# A minibinder for a strand edge and its flanking helices in an F420-dependent oxidoreductase

An exposed β-strand beside a hydrophobic patch poses two chemical problems at once. Its backbone needs hydrogen-bond partners when water is displaced, while the neighbouring side chains need a nonpolar cover of matching shape. Such a site, on a coenzyme F420-dependent NADP oxidoreductase from Alphaproteobacteria, was the target for a 79-residue minibinder. All structures, and all gains or losses in binding, were computed rather than measured.

Target sequence: MAGKIVIDITNPLTADFSGLTIGHTTSAAEEIQKRAPGAKVVKAFNTVFASVLQNGGKASGKPATVFVAGDDAEARKSVVSLAKSAGLAAVETGGLVSARYLEPLAGLNIALGYGLGHGTDIAPTWQGIA

Starting binder: NLEAYADFFERELERYFADDKDITIYVIIGDDDDIEDILEEFANDDDDVEEVVVGDNAPYRIRKYRRGGNTYIIIFPDQ

Co-folded model of the target and the binder:
């Protein structure tokens, strides 16, 4: 994987989806990066339900937002452009360390959709940005 | 519905990167501690493998596509 783009869409959830198995001082994306030290790891799409992707990237009639984190700026921008070409909005969140925020954000999205019964026609967006 | 993610990336990667040359892109939909070794093995294989089940107890499905000199490798848990 050295020199290649690796898109990580995983979420490190407990088996009952009540929390994350790792966090605070690391993330699943950073652990993948450690196992593949030459790869250009990009955290993206982890906050987007499959149903939203199947609906042209829209949740409740509006483009869902893909939050994009990675340490390689060109790889990060390529993934932003990929998301936009697929009909989604995209927001860069900086270096791969910000996956420590994106993975809990996905946890909240899952809790809202499944645990609290809002369904999967939802997505996190950032009012005022995208 | 992990297959829906794989279908999305198969379609969108091929479409968006159609004009690029000699690129390789990996998409990790499910993670395992050995995933990087598995992906390197399949990336180095010259055969086109549309779909392979890997592992005895928690199998992964790997989709490998070659289009216009580009390689796309998508790995997801087989559920």
């Amino acid at each position: 994987m050295a020199g290649k783009i690796v898109i990580d869409i995983t979420n490190p959830l407990t088996a009952d989806f009540s929390g994350l198995t790792i966090g605070h001082t690391t993330s699943a994306a950073e652990e993948i990066q450690k196992r593949a030290p030459g790869a250009k790891v990009v955290k993206a799409f982890n906050t987007v339900f499959a149903s939203v992707l199947q609906n042209g990237g829209k949740a409740s009639g509006k483009p869902a937002t893909v939050f994009v984190a990675g340490d390689d700026a060109e790889a990060r921008k390529s993934v932003v452009s990929l998301a936009k070409s697929a009909g989604l909005a995209a927001v860069e969140t900086g270096g791969l360390v910000s996956a420590r925020y994106l993975e809990p954000l996905a946890g909240l999205n899952i809790a809202l959709g499944y645990g609290l019964g809002h369904g999967t026609d939802i997505a996190p967006t950032w009012q005022g940005i995208a | 519905n992990l297959e829906a993610y794989a279908d999305f990336f198969e379609r969108e990667l091929e479409r968006y990167f159609a004009d690029d040359k000699d690129i390789t892109i990996y998409v990790i939909i499910g993670d395992d501690d050995d995933i990087e070794d598995i992906l390197e093995e399949f990336a180095n294989d010259d055969d086109d493998v549309e779909e392979v089940v890997v592992g005895d107890n928690a199998p992964y499905r790997i989709r490998k596509y070659r289009r216009g000199g580009n390689t796309y490798i998508i790995i997801f848990p087989d559920q």

In the starting model, strand 1 of the binder paired with the target backbone at I5, I7 and I9. Helix 1 lay across target F45, L53, L82 and A86, and acidic binder residues in and just before helix 2 met target R35. Each design was made from the best binder so far, called the parent, and all substitutions were in the binder.

## The ends of helix 1 and the paired strand

Under N to L at position 1 and R to H at position 15, the predicted affinity fell sharply. N1 had rested against target A50, which leucine only grazed. R15 had donated a hydrogen bond to the backbone of target S85, whereas the shorter histidine found no lasting partner. Binder D31 also lost its contact with target I32 and its salt bridge to R35. Either substitution could have been responsible.

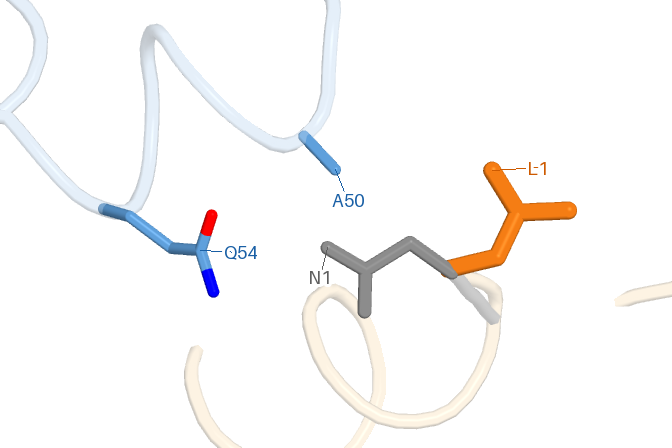
N to L at position 1, with the old side chain gray, the new one orange, and target A50 and Q54 blue. Here and below, any dashes link polar atoms that lie close in one sampled model; a bond that most other predictions lack is treated as absent in the text.

Following V to L at position 27 and D to Q at position 32, the modelled complex was far less stable. V27 had sat against target I7, and D32 had brushed target R35. The variant could not be placed reliably, so there were no new contacts to interpret. Losing a β-branched strand residue or a negative charge near arginine could each have mattered.

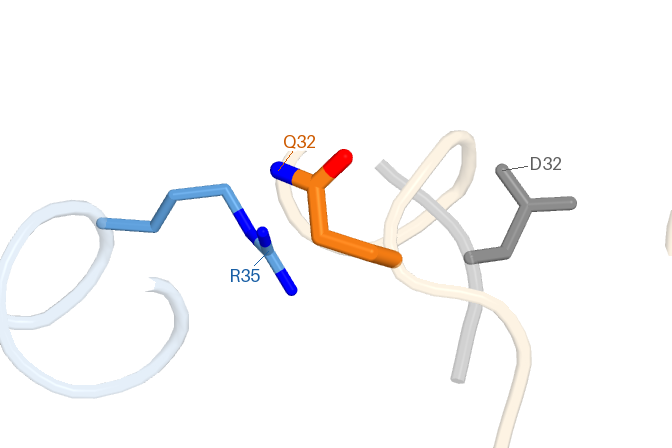
D to Q at position 32 near target R35, with the variant superimposed on the parent's pose.

## The aromatic face of helix 1 and its surroundings

The substitution Y to F at position 16 was predicted to make the binder bind better. Both rings lay against target S81, L82 and S85, so the contacts alone did not explain the gain. The tyrosine hydroxyl had made no hydrogen bond to the target, and removing it may have lowered the cost of burying the ring. This design became the parent.

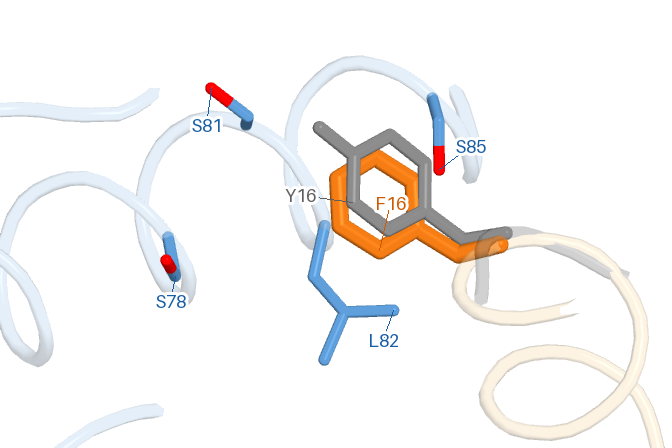
Y to F at position 16, with target S78, S81, L82 and S85.

With F to W at position 8, the computed affinity moved downward. Tryptophan met the same target residues as phenylalanine: F45, L53, A86 and L88. Nearby, binder Y5 lost target F49 and traded its hydrogen bond to the A50 backbone for one to the F45 backbone. Binder L13 left target L82, although R15 gained contacts with target S85. The larger ring apparently changed how the helix sat, and the parent kept F8.

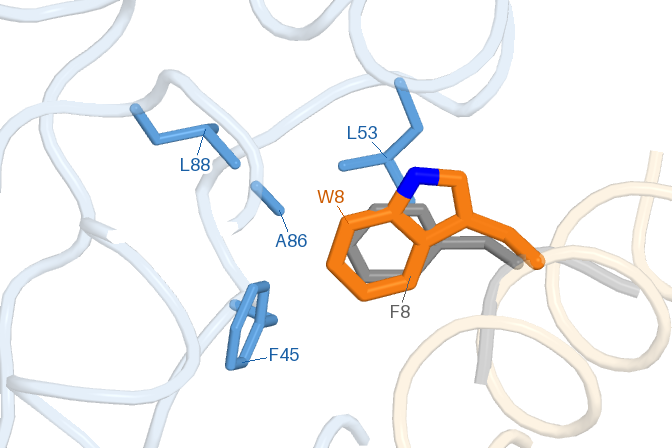
F to W at position 8 among target F45, L53, A86 and L88.

After R to K at position 15 and I to L at position 29, the complex was predicted to be much less stable. L29 still touched target I9, but lysine did not reproduce arginine's hydrogen bond to target S85. Binder T24 and I25 gained strand contacts, while F16 lost target S85 and D31 lost target I32 and R35. Both substitutions were conservative, and their effects could not be separated.

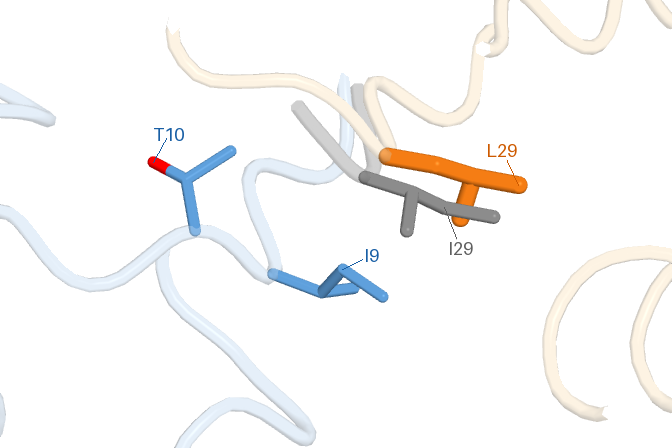
I to L at position 29 beside target I9 and T10.

Combining N to T at position 1 with Y to V at position 5 made predicted binding far worse. Position 1 was marginal to the interface before and after. Y5, however, had contacted target I9, F49, A50 and L53 and hydrogen-bonded to the backbone of V48 and A50. Valine reached only A50 and L53 and had no hydroxyl to offer. That made position 5 the likelier cause, though it was not changed alone.

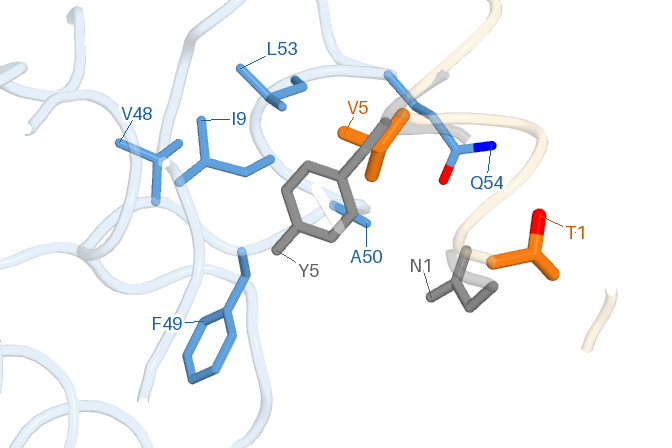
Y to V at position 5 and N to T at position 1, with target I9, V48, F49, A50, L53 and Q54.

## Around target L82, S85 and A86

Under E to Q at position 12 and E to L at position 36, the expected affinity dropped steeply. Q12 kept the contact with target A86, but binder R15 lost its hydrogen bond to target S85. L36 still touched target M1 and R35 and added I32, yet could not form glutamate's salt bridge to R35. Either missing charge may have contributed.

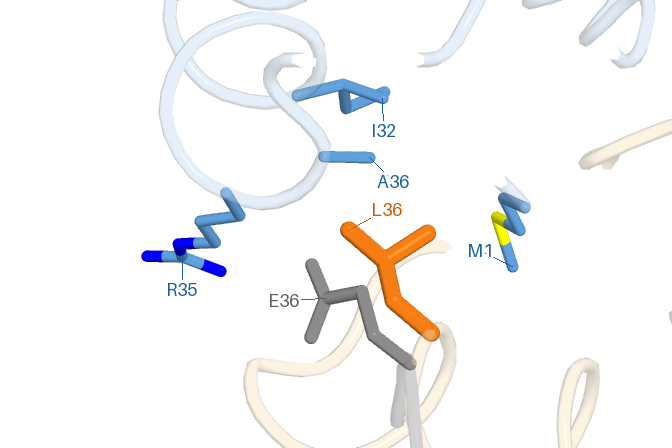
E to L at position 36, with target M1, I32, R35 and A36.

Following E to L at position 12 alone, the modelled complex was far less stable. Leucine retained target A86 and added L82, and some contacts formed elsewhere. However, binder R15 again lost its hydrogen bond, A4 left target Q54, and E36 left target M1. E12 sat about one helical turn from R15, so its carboxylate may have oriented the arginine or steadied the helix.

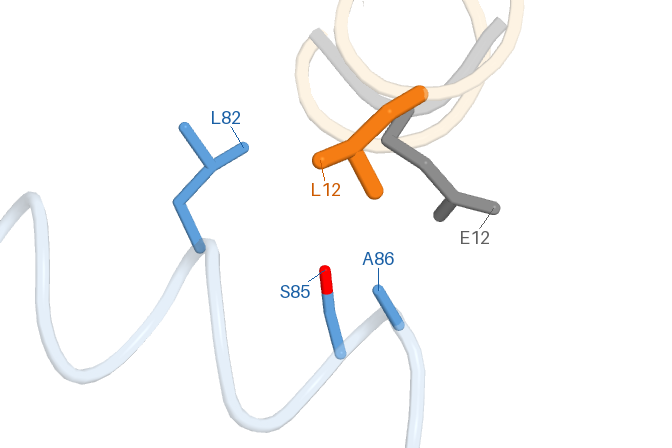
E to L at position 12 beside target L82, S85 and A86.

The design with L to K at position 13 was predicted to bind far worse. L13 had rested on target L82, and the lysine variant had no dependable placement on the target. A plausible reason was the cost of stripping water from a charged amine in a nonpolar part of the interface.

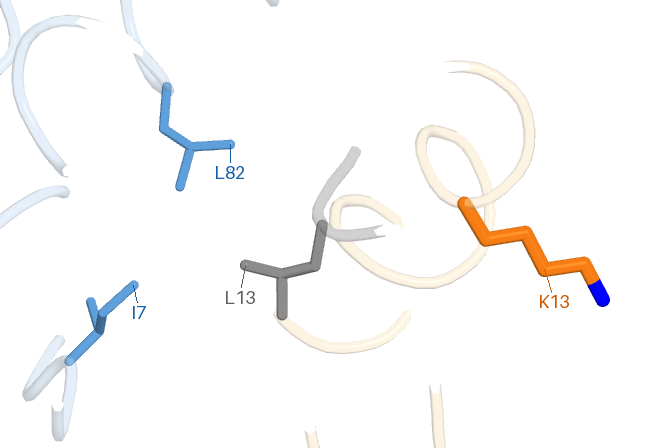
L to K at position 13 near target I7 and L82, with the variant overlaid on the parent's pose.

With R to D at position 15 and D to E at position 34, the computed affinity fell a long way. In the parent, R15 had bonded to the backbone of target S85, while D34 had no persistent target contact. The new binding mode was uncertain. Aspartate could not donate arginine's hydrogen bond and might have repelled binder E12, although a role for position 34 could not be excluded.

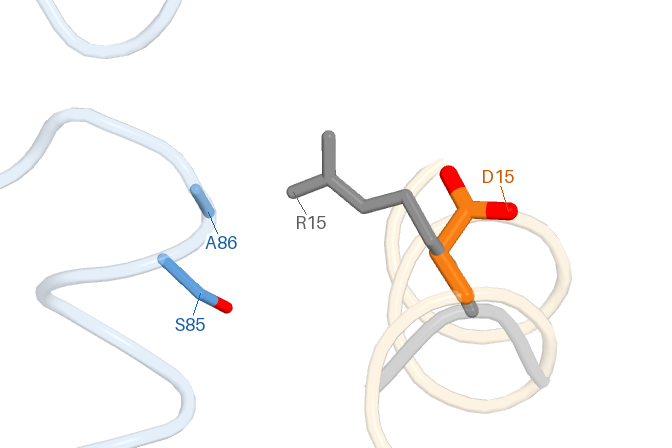
R to D at position 15, with target S85 and A86.

After E to I at position 12, the predicted complex was much less stable. Like leucine, isoleucine touched target L82 as well as A86. Binder T24 and I25 gained strand contacts, but R15 lost its hydrogen bond and D31 let go of target I32 and R35. All three replacements of E12 thus coincided with loss of the R15 bond, suggesting that the charge mattered more here than added nonpolar contact.

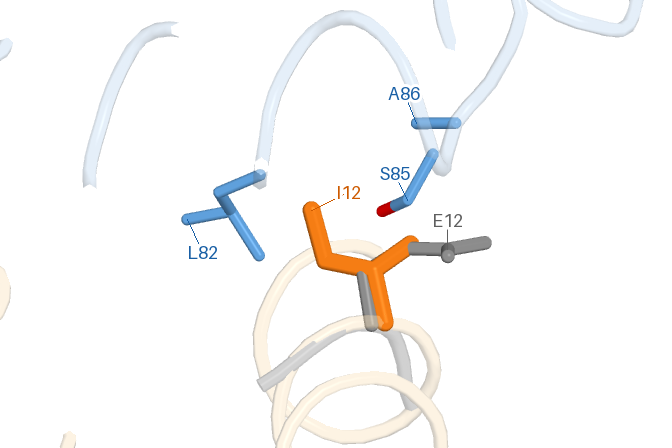
E to I at position 12 beside target L82, S85 and A86.

## The rims near target Q54 and K4

Changing A to R at position 4 made the binder far worse in predicted binding. Alanine had fitted against target Q54, whereas arginine held no consistent contact and the binder shifted on the target. Binder I25 exchanged target I5 for I7, R15 lost its hydrogen bond, and D31 left target I32. The original close approach probably suited a small side chain.

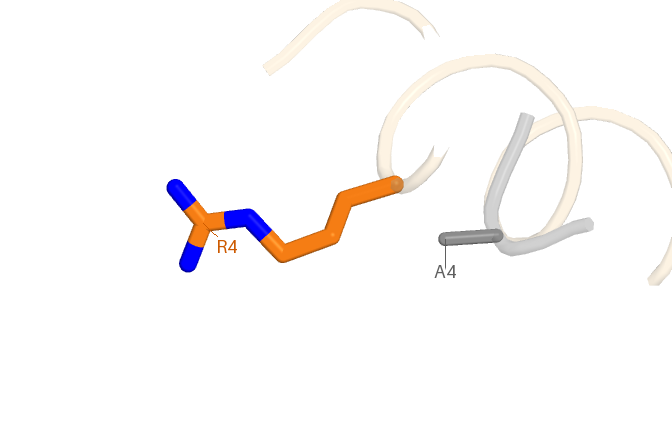
A to R at position 4, with the parent superimposed on the new pose.

Under A to E at position 18 and Y to F at position 26, the predicted affinity declined sharply. Neither residue at position 18 engaged the target steadily. F26 preserved the backbone pairing with target I5 and I7 and the contacts with M1 and V6, but lost K4. Binder E36 also lost target M1. The hydroxyl may have suited the polar surroundings of the lysine, though the new loop charge could also have been at fault.

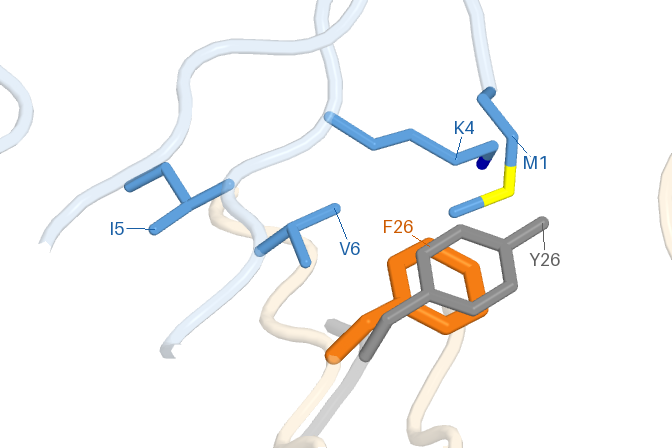
Y to F at position 26, with target M1, K4, I5 and V6.

## Strand 1 and the helices on either side

Following R to I at position 15 and I to M at position 28, the complex was computed to be far less stable. I28 had paired with the backbone of target I7 and I9 while its side chain met V6 and I32. No trustworthy arrangement emerged for the variant. Flexible methionine may have supported the strand less well, and isoleucine could not replace arginine's hydrogen bond to target S85.

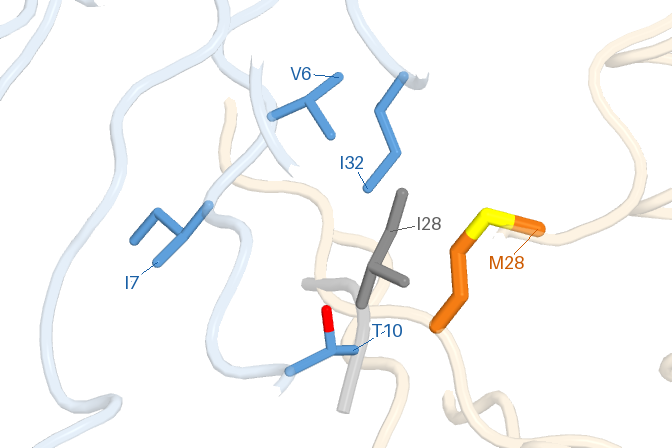
I to M at position 28 among target V6, I7, T10 and I32.

Together, F to W at position 8 and I to L at position 23 were predicted to improve binding. W8 kept the contacts with target F45, L53, A86 and L88 and now hydrogen-bonded to the L53 backbone. L23 lightly touched target G3, I5 and S78, where isoleucine had made no stable contact. Binder T24 gained a backbone hydrogen bond with target I5, and I25 took over from V27 against target I7. Binder A4 and F16 lost target Q54 and S85, respectively.

Tryptophan alone had been unfavorable in this same parent, so L23 made the difference in its presence, perhaps by letting the binder settle with the indole NH facing a backbone carbonyl. L23 was never tried without W8. Both substitutions were carried into the new parent.

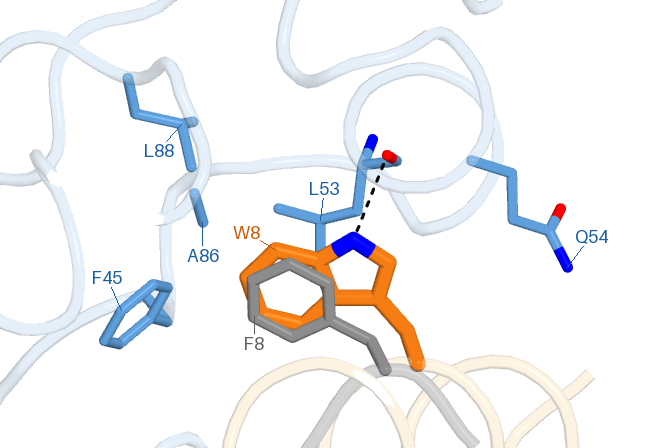
F to W at position 8, with target F45, L53, Q54, A86 and L88.

With L to V at position 13, the modelled affinity dropped greatly. Valine scarcely reached target L82, on which leucine had rested. Binder R15, F16 and F17 gained contacts along that target helix, but T24 lost its hydrogen bond and I25 its contact with target I5. Taken with the lysine result, this suggested that position 13 needed both nonpolar character and sufficient reach.

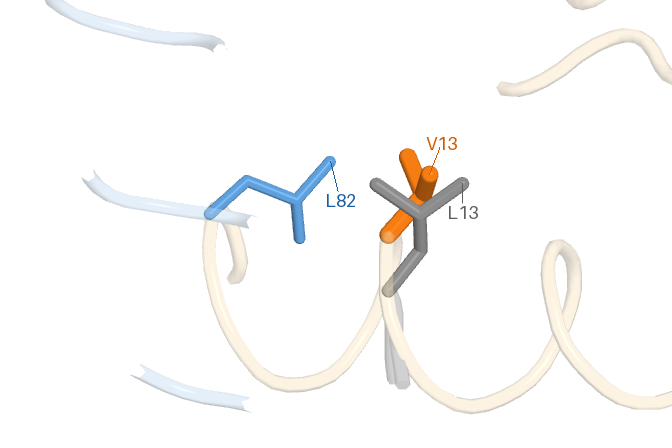
L to V at position 13 beside target L82.

After A to G at position 43, the complex was expected to be much less stable. Alanine's faint contact with target K4 disappeared, and binder D31 lost target I32. These small changes hardly explained so large an effect. Glycine may instead have destabilized helix 2.

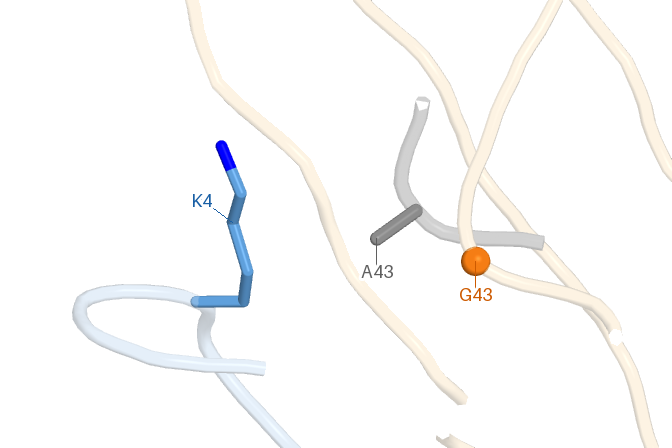
A to G at position 43 near target K4.

## The interface as a whole

The best design carried Y to F at position 16, F to W at position 8 and I to L at position 23. It was predicted to bind far better than the starting binder, and its interface was modelled with confidence.

Final binder: NLEAYADWFERELERFFADDKDLTIYVIIGDDDDIEDILEEFANDDDDVEEVVVGDNAPYRIRKYRRGGNTYIIIFPDQ

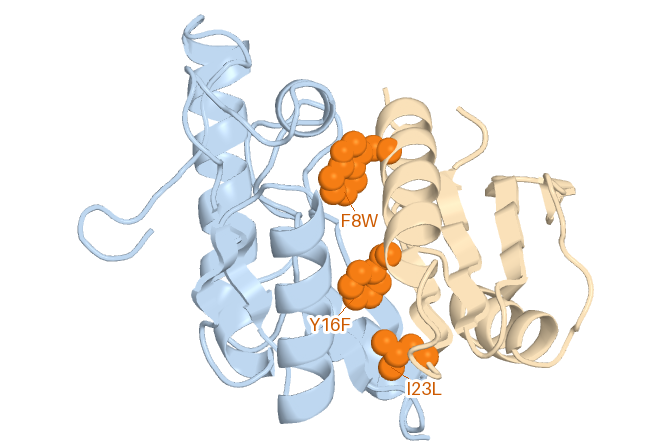
The final complex, with the target pale blue, the binder pale orange, and side chains that differ from the start as orange spheres.

The predictions favored a binder whose strand paired through T24, Y26 and I28 with the backbone of target G3, I5, I7 and I9. Along that strand, β-branched hydrophobic side chains covered the target's aliphatic residues, and tyrosine lay beside target K4. On helix 1 they favored tyrosine at position 5 for both ring and hydroxyl, leucine at 13 and phenylalanine at 16, with F9 present throughout but untested. Tryptophan at position 8 was favored only alongside leucine at 23.

Around this core, the preferred binder kept alanine at positions 4 and 43, and acidic residues at 31 and 36 near target R35. It also kept E12 and R15, although R15 was never changed alone and was not among the final contacts. The predictions argued against charging or shortening position 13, putting a long charged residue at 4, introducing glycine at 43, or trading the glutamate at 12 for extra hydrophobic contact.